Side-chain changes in an antibody Fv modelled against a DUF3253 protein

The starting design is an antibody Fv set against a DUF3253 domain-containing protein from Hyphomicrobiales. All structures and effects here are computed, with outcomes drawn from comparing predicted interfaces, and nothing is measured.

Target sequence, possibly one domain of the protein: MVDADTIRTAIRTVADEGGIGKSLCPSEVARALAGKDEKAWRLLMKPIRAVAVRMAEEGEIRLTRKGKPVDPRAFKGIYRITLGPDQC

Starting Fv: VH: QVQLVESGGGVVQPGRSLRLSCAASGFTFDDYYIHWVRQAPGKGLEWVALISPGLDRTYYADSVKGRFTISRDNSKNTVYLQVNTLRAEDTALYYCARQEPRTGGRSRNYFDYWGQGTLVTVSS VL: QSVLTQPPSVSAAPGQMVTISCSGSSSNIGSYKASWYQHLPGTAPKLLIYDNNKRPSGIPDRFSGSKSGTSVTLGITGLQTGDEADYYCGTREGGTMARVFGGGTKLTVL

Modelled complex:
């Protein structure tokens, strides 16, 4: 099982590759951690969501559904990750 | 104190290889991007390569793609640059530099600390 | 040839001021914040300015930076002979992880 700190670093790295204003699918993080084998990377989807929710609650990232921000504590279904606007 | 110390440079013939090292101390090495930047004699700075924290993703300047390989060993706080098929135009002082990842809503696409460099001279 | 354009050299007397320009494009300086580096011969390059106009701890306020459109400018007031160095602007290129630099500006203090 991949630990939470490893997942946090992976989320930051993959999101930074997209640059300002881009979003990423959580499966991109899962594939980056576990490779292309779907059975392997699908097992990471729940742990990644748990870490992404904590990071969003801390204000480090934003979670969106269909392009709209969501409450990280109270959403279900497909979501995307963005770093949000760069702060001054 | 943050330090980056490069080593492994030398005088080599064209077509040969070297492995450069960048030993890091004074910070949480695992969390940082490490870049290589070089300066040919009488020229400016040229970005060469980077390696990401956490996933060891690598990116290269077009001038070195296919010939250079960057890697890291977090247990030794060290980044390597394998420089293969060396050409005269690869003669340069090679620096490593660190970049902090984006945290706290702030991007940090700059190099806050650099090493002193290691010289690679490619000559017949 | 460098992606970012800087004058090759500037000069001024001690106590005076200079500015150093750095011209880029919408895909680099227009999209990402820029930084400035001082490179004294025989030493490691040193970060002078980050995020267009911010100084790291230990950099005196006579060094300043600004951004206008796709260009950034380094200002140095109260010139000292120890400021004689090469100065580079740098930023990230859009669409990649690549970094780009200006060609460097040699400052002479006479």
């Amino acid at each position: 099982m991949v630990d939470a700190d490893t997942i946090r670093t992976a989320i930051r790295t993959v999101a930074d590759e997209g640059g300002i204003g881009k979003s990423l699918c959580p499966s991109e993080v899962a594939r980056a951690l576990a490779g292309k084998d779907e059975k392997a990377w699908r097992l990471l989807m729940k742990p990644i969501r748990a870490v992404a929710v904590r990071m969003a609650e801390e204000g480090e990232i934003r979670l969106t559904r269909k392009g709209k921000p969501v409450d990280p504590r109270a959403f279900k279904g497909i979501y995307r990750i963005t770093l949000g606007p760069d702060q001054c | 104190q943050v330090q980056l110390v490069e080593s492994g440079g030398g005088v080599v013939q064209p077509g040969r290889s070297l492995r450069l090292s960048c030993a890091a101390s004074g910070f949480t090495f695992d969390d940082y991007y490490i870049h290589w930047v070089r300066q040919a004699p009488g020229k400016g700075l040229e970005w060469v390569a980077l390696i990401s924290p956490g996933l060891d993703r690598t990116y290269y300047a077009d001038s070195v793609k296919g010939r250079f390989t960057i890697s890291r060993d977090n247990s030794k706080n060290t980044v390597y640059l394998q420089v293969n098929t060396l050409r005269a135009e690869d003669t340069a002082l090679y620096y490593c530099a660190r970049q902090e990842p984006r945290t706290g809503g702030r991007s940090r696409n700059y190099f806050d600390y650099w090493g002193q460099g290691t010289l690679v001279t490619v000559s017949s | 040839q460098s992606v970012l354009t800087q004058p090759p050299s500037v000069s001024a007397a001690p106590g005076q001021m200079v500015t150093i320009s750095c011209s880029g494009s919408s895909s680099n300086i227009g999209s990402y914040k820029a930084s400035w580096y001082q490179h004294l011969p025989g030493t490691a390059p040193k970060l002078l300015i980050y995020d267009n106009n911010k100084r790291p701890s230990g950099i005196p306020d006579r060094f300043s930076g600004s951004k206008s459109g796709t260009s950034v400018t380094l200002g140095i007031t109260g010139l000292q002979t120890g400021d004689e160095a090469d100065y580079y602007c740098g930023t990230r290129e859009g669409g990649t992880m690549a970094r780009v630099f200006g060609g460097g500006t040699k400052l002479t203090v006479l």

Numbering is sequential along each chain. Binder residues carry a VH or VL label, and unlabelled residues belong to the target.

The Fv sits across a target helix bearing Asp16 and Glu17. In CDR-H2, VH Arg57 forms a salt bridge with Glu17 and VH Tyr59 hydrogen bonds to it, while VH Pro53 and VH Leu55 lie against the surface around Thr13. VH Tyr33 and VL Arg92 engage Asp16. CDR-H3 reaches toward the target's C-terminal end, where VH Arg102 rests on Leu83 and, like VL Lys33, pairs with Asp86.

The first variant, VH S107P in CDR-H3, is predicted to be neutral. The serine's backbone hydrogen bond to Asp86 gives way to packing of the proline ring on the same residue. Nearby, VH Arg102 gains a salt bridge to Asp16 but loses its hydrogen bond to the Leu83 backbone. These exchanges seem to cancel, and the starting design remains the running best.

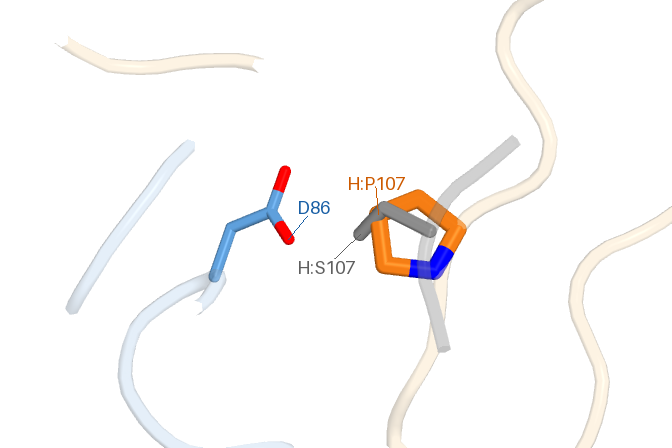
VH S107P beside Asp86, with the old side chain in gray, the new one in orange and target residues in blue. Only one of the repeated predictions is pictured each time, with dashes for its possible hydrogen bonds; the discussion ignores those that don't recur across predictions.

VH P53H/R57M/N109K is computed to be strongly unfavorable and is dropped. In CDR-H2, VH Pro53 had packed on Thr9 and bonded through its backbone to Thr13, and VH Arg57 had paired with Glu17; VH Asn109 in CDR-H3 only grazed Asp16. The variant has no reliable placement on the target. Losing the positive charge beside Glu17 is a plausible cause, but the substitutions cannot be separated here.

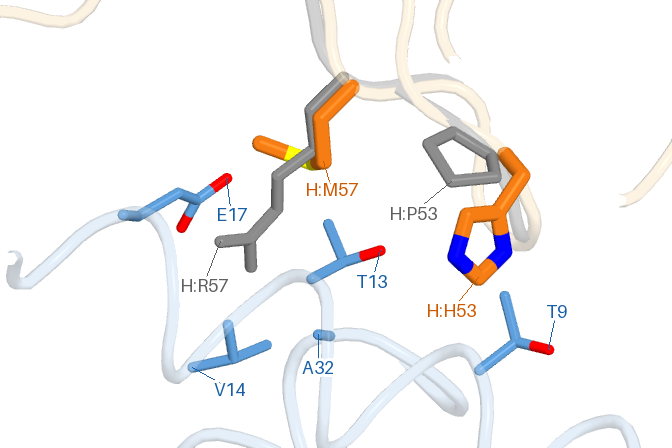
VH R57M and P53H, overlaid on the earlier design's pose, with Thr9, Thr13, Val14, Glu17 and Ala32.

For VH R57I alone, the predicted effect is also strongly negative, and it is discarded. Arginine both lies against Glu17 and complements its charge, which a short, branched hydrocarbon cannot do. Again no dependable pose emerges, suggesting that this arginine helps anchor the Fv.

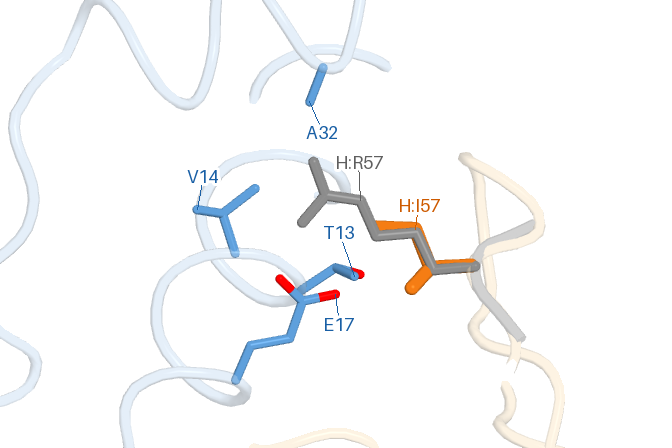
VH R57I, superposed on the earlier pose, among Thr13, Val14, Glu17 and Ala32.

VL R92N, in CDR-L3, is expected to reduce affinity sharply and is not kept. The arginine holds Asp16 by a salt bridge and a hydrogen bond to its backbone, whereas with asparagine the docking becomes uncertain. Asparagine can donate hydrogen bonds too, so what is missing is probably reach, charge or both.

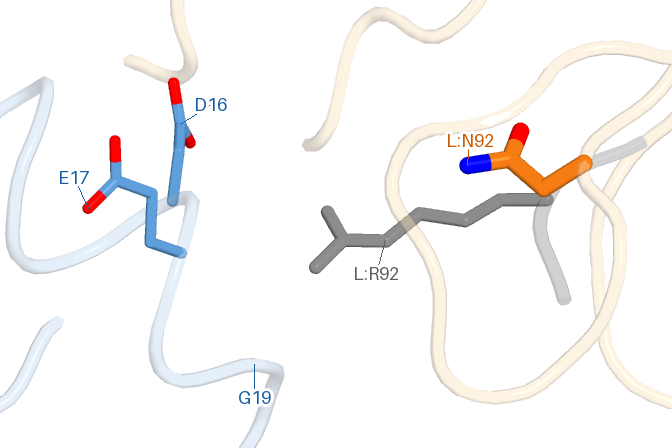
VL R92N with Asp16, Glu17 and Gly19.

In the same loop, VL M97N is predicted to be beneficial and becomes the running best. Methionine packed on Glu17, while asparagine only brushes Asp16 and Glu17. VL Arg92, however, gains a hydrogen bond to the Glu17 backbone, although VH Thr103 leaves Arg12. A smaller polar residue may suit this acidic surface and let the arginine settle against it.

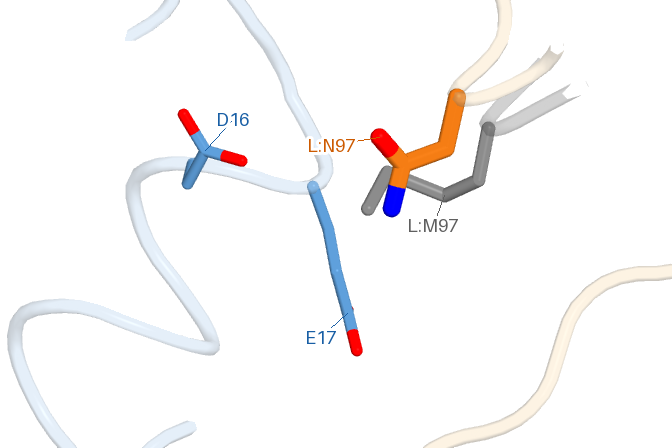
VL M97N next to Asp16 and Glu17.

Adding VH P53V/S107P with VL G94I gives a better predicted binder, and all three are carried forward. VH Val53 keeps the backbone hydrogen bond to Thr13, VH Pro107 packs on Asp86 where serine now made only marginal contact, and VL Ile94 in CDR-L3, like the glycine before it, has no persistent partner. VL Asn97 comes to rest on Glu17, while VH Tyr33 loses its bond to Asp16 and VH Tyr59 its packing on Glu17. The proline was neutral alone in the starting design, and no single substitution can be credited.

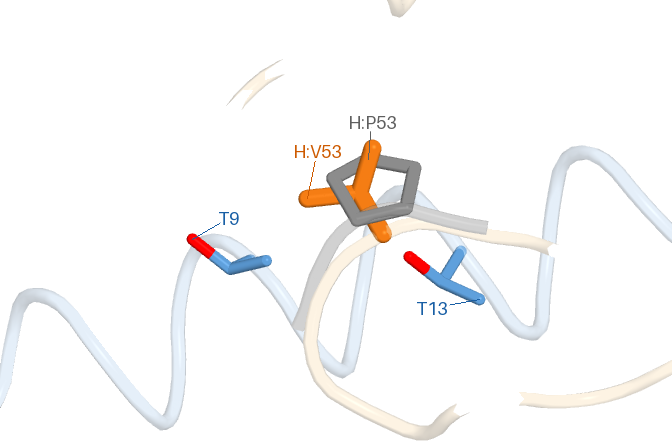
VH P53V beside Thr9 and Thr13.

VH G105R with VL G95R is computed to be highly unfavorable, leaving the running best unchanged. VH Gly105 in CDR-H3 only skimmed Glu60, and VL Gly95 in CDR-L3 had no stable contact, yet the variant cannot be placed with confidence. The old contacts do not explain this. Either glycine might allow a loop shape that a bulky residue disturbs.

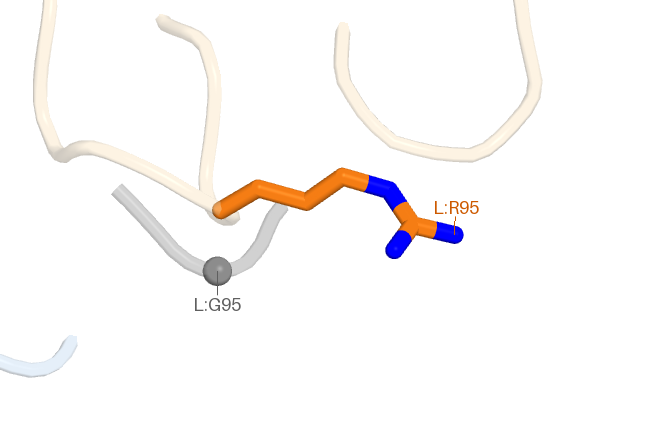
VL G95R, laid onto the earlier pose, with no target residue near enough to be drawn.

The predicted effect of VH P101L, in CDR-H3, is negative, so proline stays. Leucine packs on Arg12 and Thr13, where proline made no lasting contact, and VH Tyr33 and VH Ser52 also gain contacts with the helix. But VL Tyr32 and VL Lys33 lose their hydrogen bonds to the backbone of Ile20 and Gln87, respectively. The extra contact on the VH side appears to come at the expense of VL.

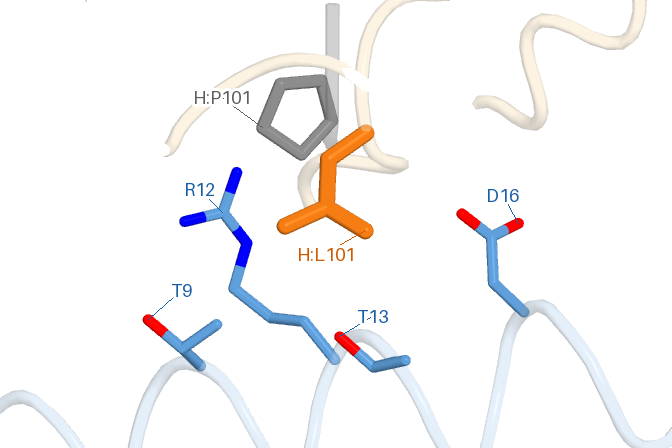
VH P101L with Thr9, Arg12, Thr13 and Asp16.

VH R102D is a poorer predicted binder and is set aside. The arginine packed on Leu83; aspartate instead lies against Arg12 and hydrogen bonds to it through the backbone. VL Lys33 gains a salt bridge with Asp86, and VL Asn97 slips off Glu17. A short acidic side chain probably fits badly here because it gives up the Leu83 packing and brings negative charge toward Asp16 and Asp86.

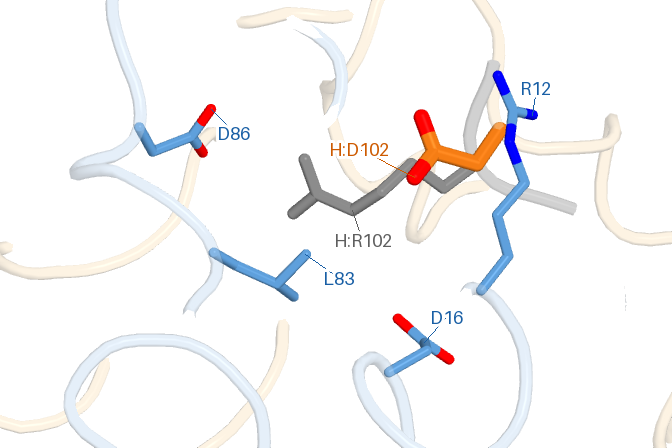
VH R102D among Arg12, Asp16, Leu83 and Asp86.

VH R57K is predicted to be severely deleterious and is rejected. In the running best, the arginine packs on Val14 and forms the salt bridge with Glu17. Lysine preserves the charge but yields no trustworthy pose. Together with the isoleucine result, this suggests that the site needs arginine's length and flat, hydrogen-bonding guanidinium group, and that positive charge alone is insufficient.

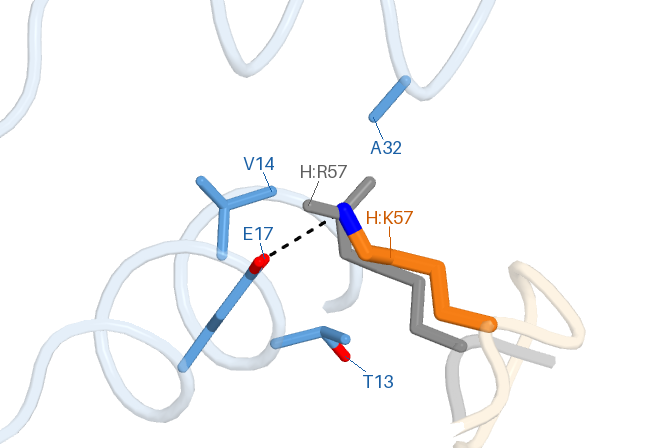
VH R57K, overlaid on the earlier pose, with Thr13, Val14, Glu17 and Ala32.

VH G54L/G105R is expected to enhance affinity and takes over as the running best. In CDR-H2, a glycine that hardly reached Thr9 becomes a leucine packed on Thr13 and Ala32, and in CDR-H3 the arginine lies along Gln87. The pose shifts: VH Tyr33 and VH Ser52 now hydrogen bond to Glu17, VH Val53 loses its backbone bond to Thr13, and VH Leu55 leaves Ala10 and Thr13. Either substitution could drive the gain. Since arginine at VH 105 is accommodated here, the earlier predicted loss may have come from VL G95R or from that particular pairing.

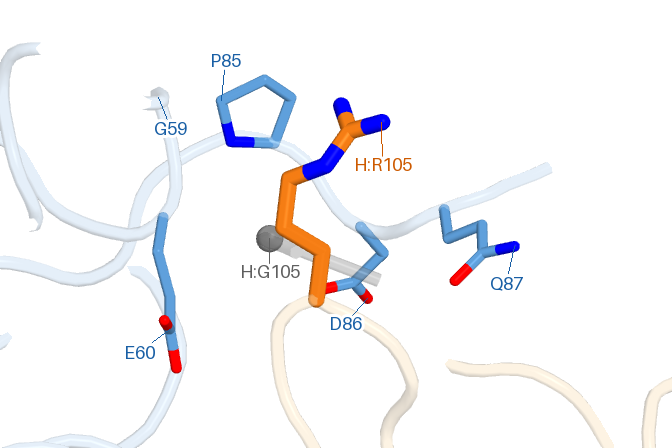
VH G105R with Gly59, Glu60, Pro85, Asp86 and Gln87.

On this background, VH P101L is computed to be neutral and is not adopted. Leucine again adds packing on Thr13 that proline lacked, and the VH Arg102 backbone bonds to the same residue. Against that, VH Arg102 leaves Arg12, and VH Arg57 loses its Val14 packing and Glu17 salt bridge. In both backgrounds, then, the leucine seems to buy local contact by loosening something else, with a net cost that depends on the surroundings.

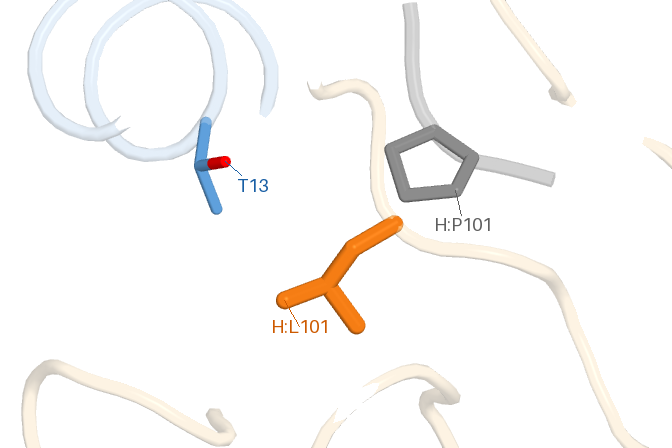
VH P101L next to Thr13.

VH T58Q with VL K33G has a negative predicted effect, and neither is retained. VH position 58 in CDR-H2 makes no consistent contact as threonine or glutamine. In CDR-L1, lysine hydrogen bonded to the Gln87 backbone, whereas glycine merely grazes Cys88. VH Arg57 also leaves Val14 and approaches the like-charged Arg31, and VH Tyr59 stops packing on Glu17. The lost lysine bond is a plausible contributor, but a change right beside VH Arg57 could matter as well.

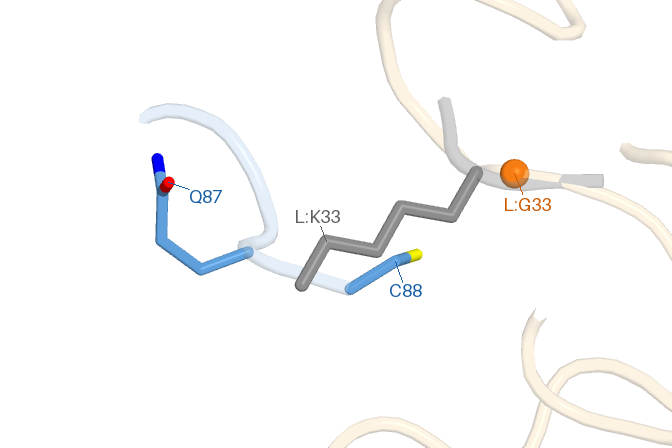
VL K33G beside Gln87 and Cys88.

VH L54I is computed to be favorable and becomes the running best. Isoleucine packs on Thr13 and Ala32 just as leucine did, and VH Arg105 adds packing on Asp86. Branching closer to the backbone may seat the side chain better on this patch, though the contacts say little about why.

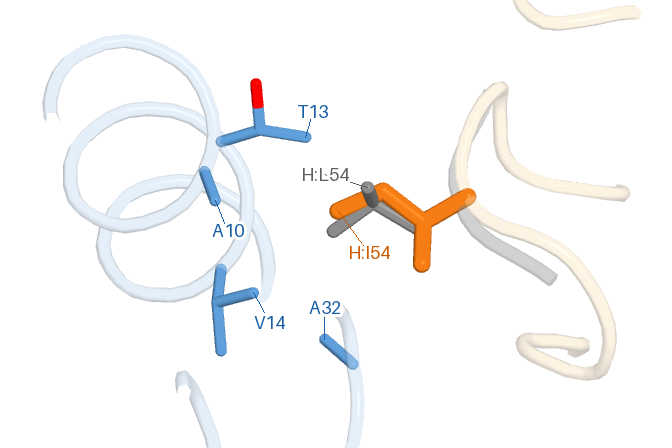
VH L54I with Ala10, Thr13, Val14 and Ala32.

VH Y33H, in CDR-H1, is a much poorer predicted binder, so tyrosine stays. The tyrosine packs on Glu17 and hydrogen bonds to it, while histidine keeps no regular contact with the target. VH Ile54 picks up Val14 and Glu17, but VH Arg57 loses its packing on both. The shorter histidine probably cannot reach the carboxylate, and the surrounding side chains rearrange.

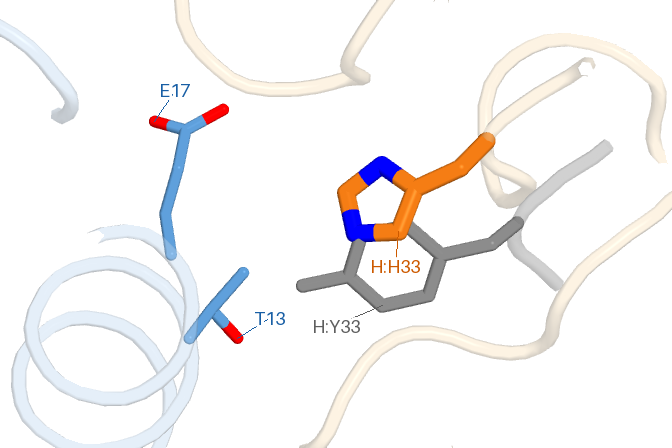
VH Y33H with Thr13 and Glu17.

The best design overall carries VH P53V/G54I/G105R/S107P and VL G94I/M97N. It is a far better predicted binder than the start, with a confidently modelled interface.

Final Fv: VH: QVQLVESGGGVVQPGRSLRLSCAASGFTFDDYYIHWVRQAPGKGLEWVALISVILDRTYYADSVKGRFTISRDNSKNTVYLQVNTLRAEDTALYYCARQEPRTGRRPRNYFDYWGQGTLVTVSS VL: QSVLTQPPSVSAAPGQMVTISCSGSSSNIGSYKASWYQHLPGTAPKLLIYDNNKRPSGIPDRFSGSKSGTSVTLGITGLQTGDEADYYCGTREIGTNARVFGGGTKLTVL

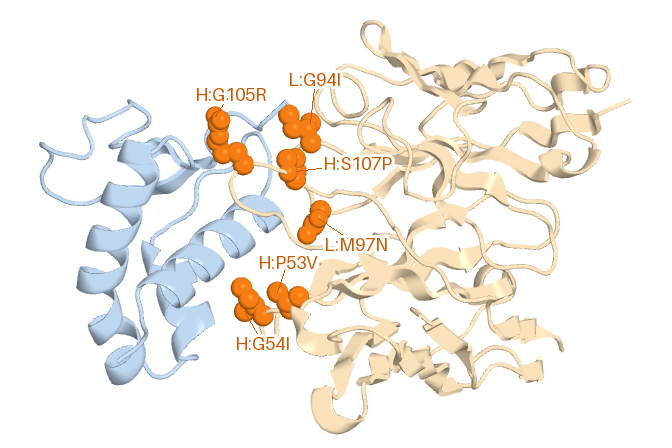
The whole final complex, with the target in pale blue, the binder in pale orange and side chains that differ from the start as orange spheres.

The predictions favor a binder centered on the acidic pair Asp16 and Glu17. Glu17 is surrounded by hydroxyl groups from VH Tyr33, VH Ser52 and VH Tyr59, and by VH Arg57, which in the final design also pairs with Glu28. VL Arg92 bonds to the backbone of Asp16 and Glu17, with a small polar residue preferred over methionine at nearby VL 97. VH Arg102 bridges Asp16 and Asp86 while packing on Arg12 and Leu83. Around this polar core, the favored design places a branched aliphatic residue at VH 54 on Thr13 and Ala32, VH Arg105 and VH Pro107 against the Asp86 loop, and VL Tyr32 and VL Ile94 on Ile20, though the substitutions at VH 105, VH 107 and VL 94 were gains only in combination.

The predictions disfavor replacing VH Arg57, even with lysine, shortening VH Tyr33 or VL Arg92, and putting an acid at VH 102. Leucine at VH 101 adds contact without predicted benefit, and changes to VL Lys33 or VL Gly95 deserve caution, although neither was tested alone.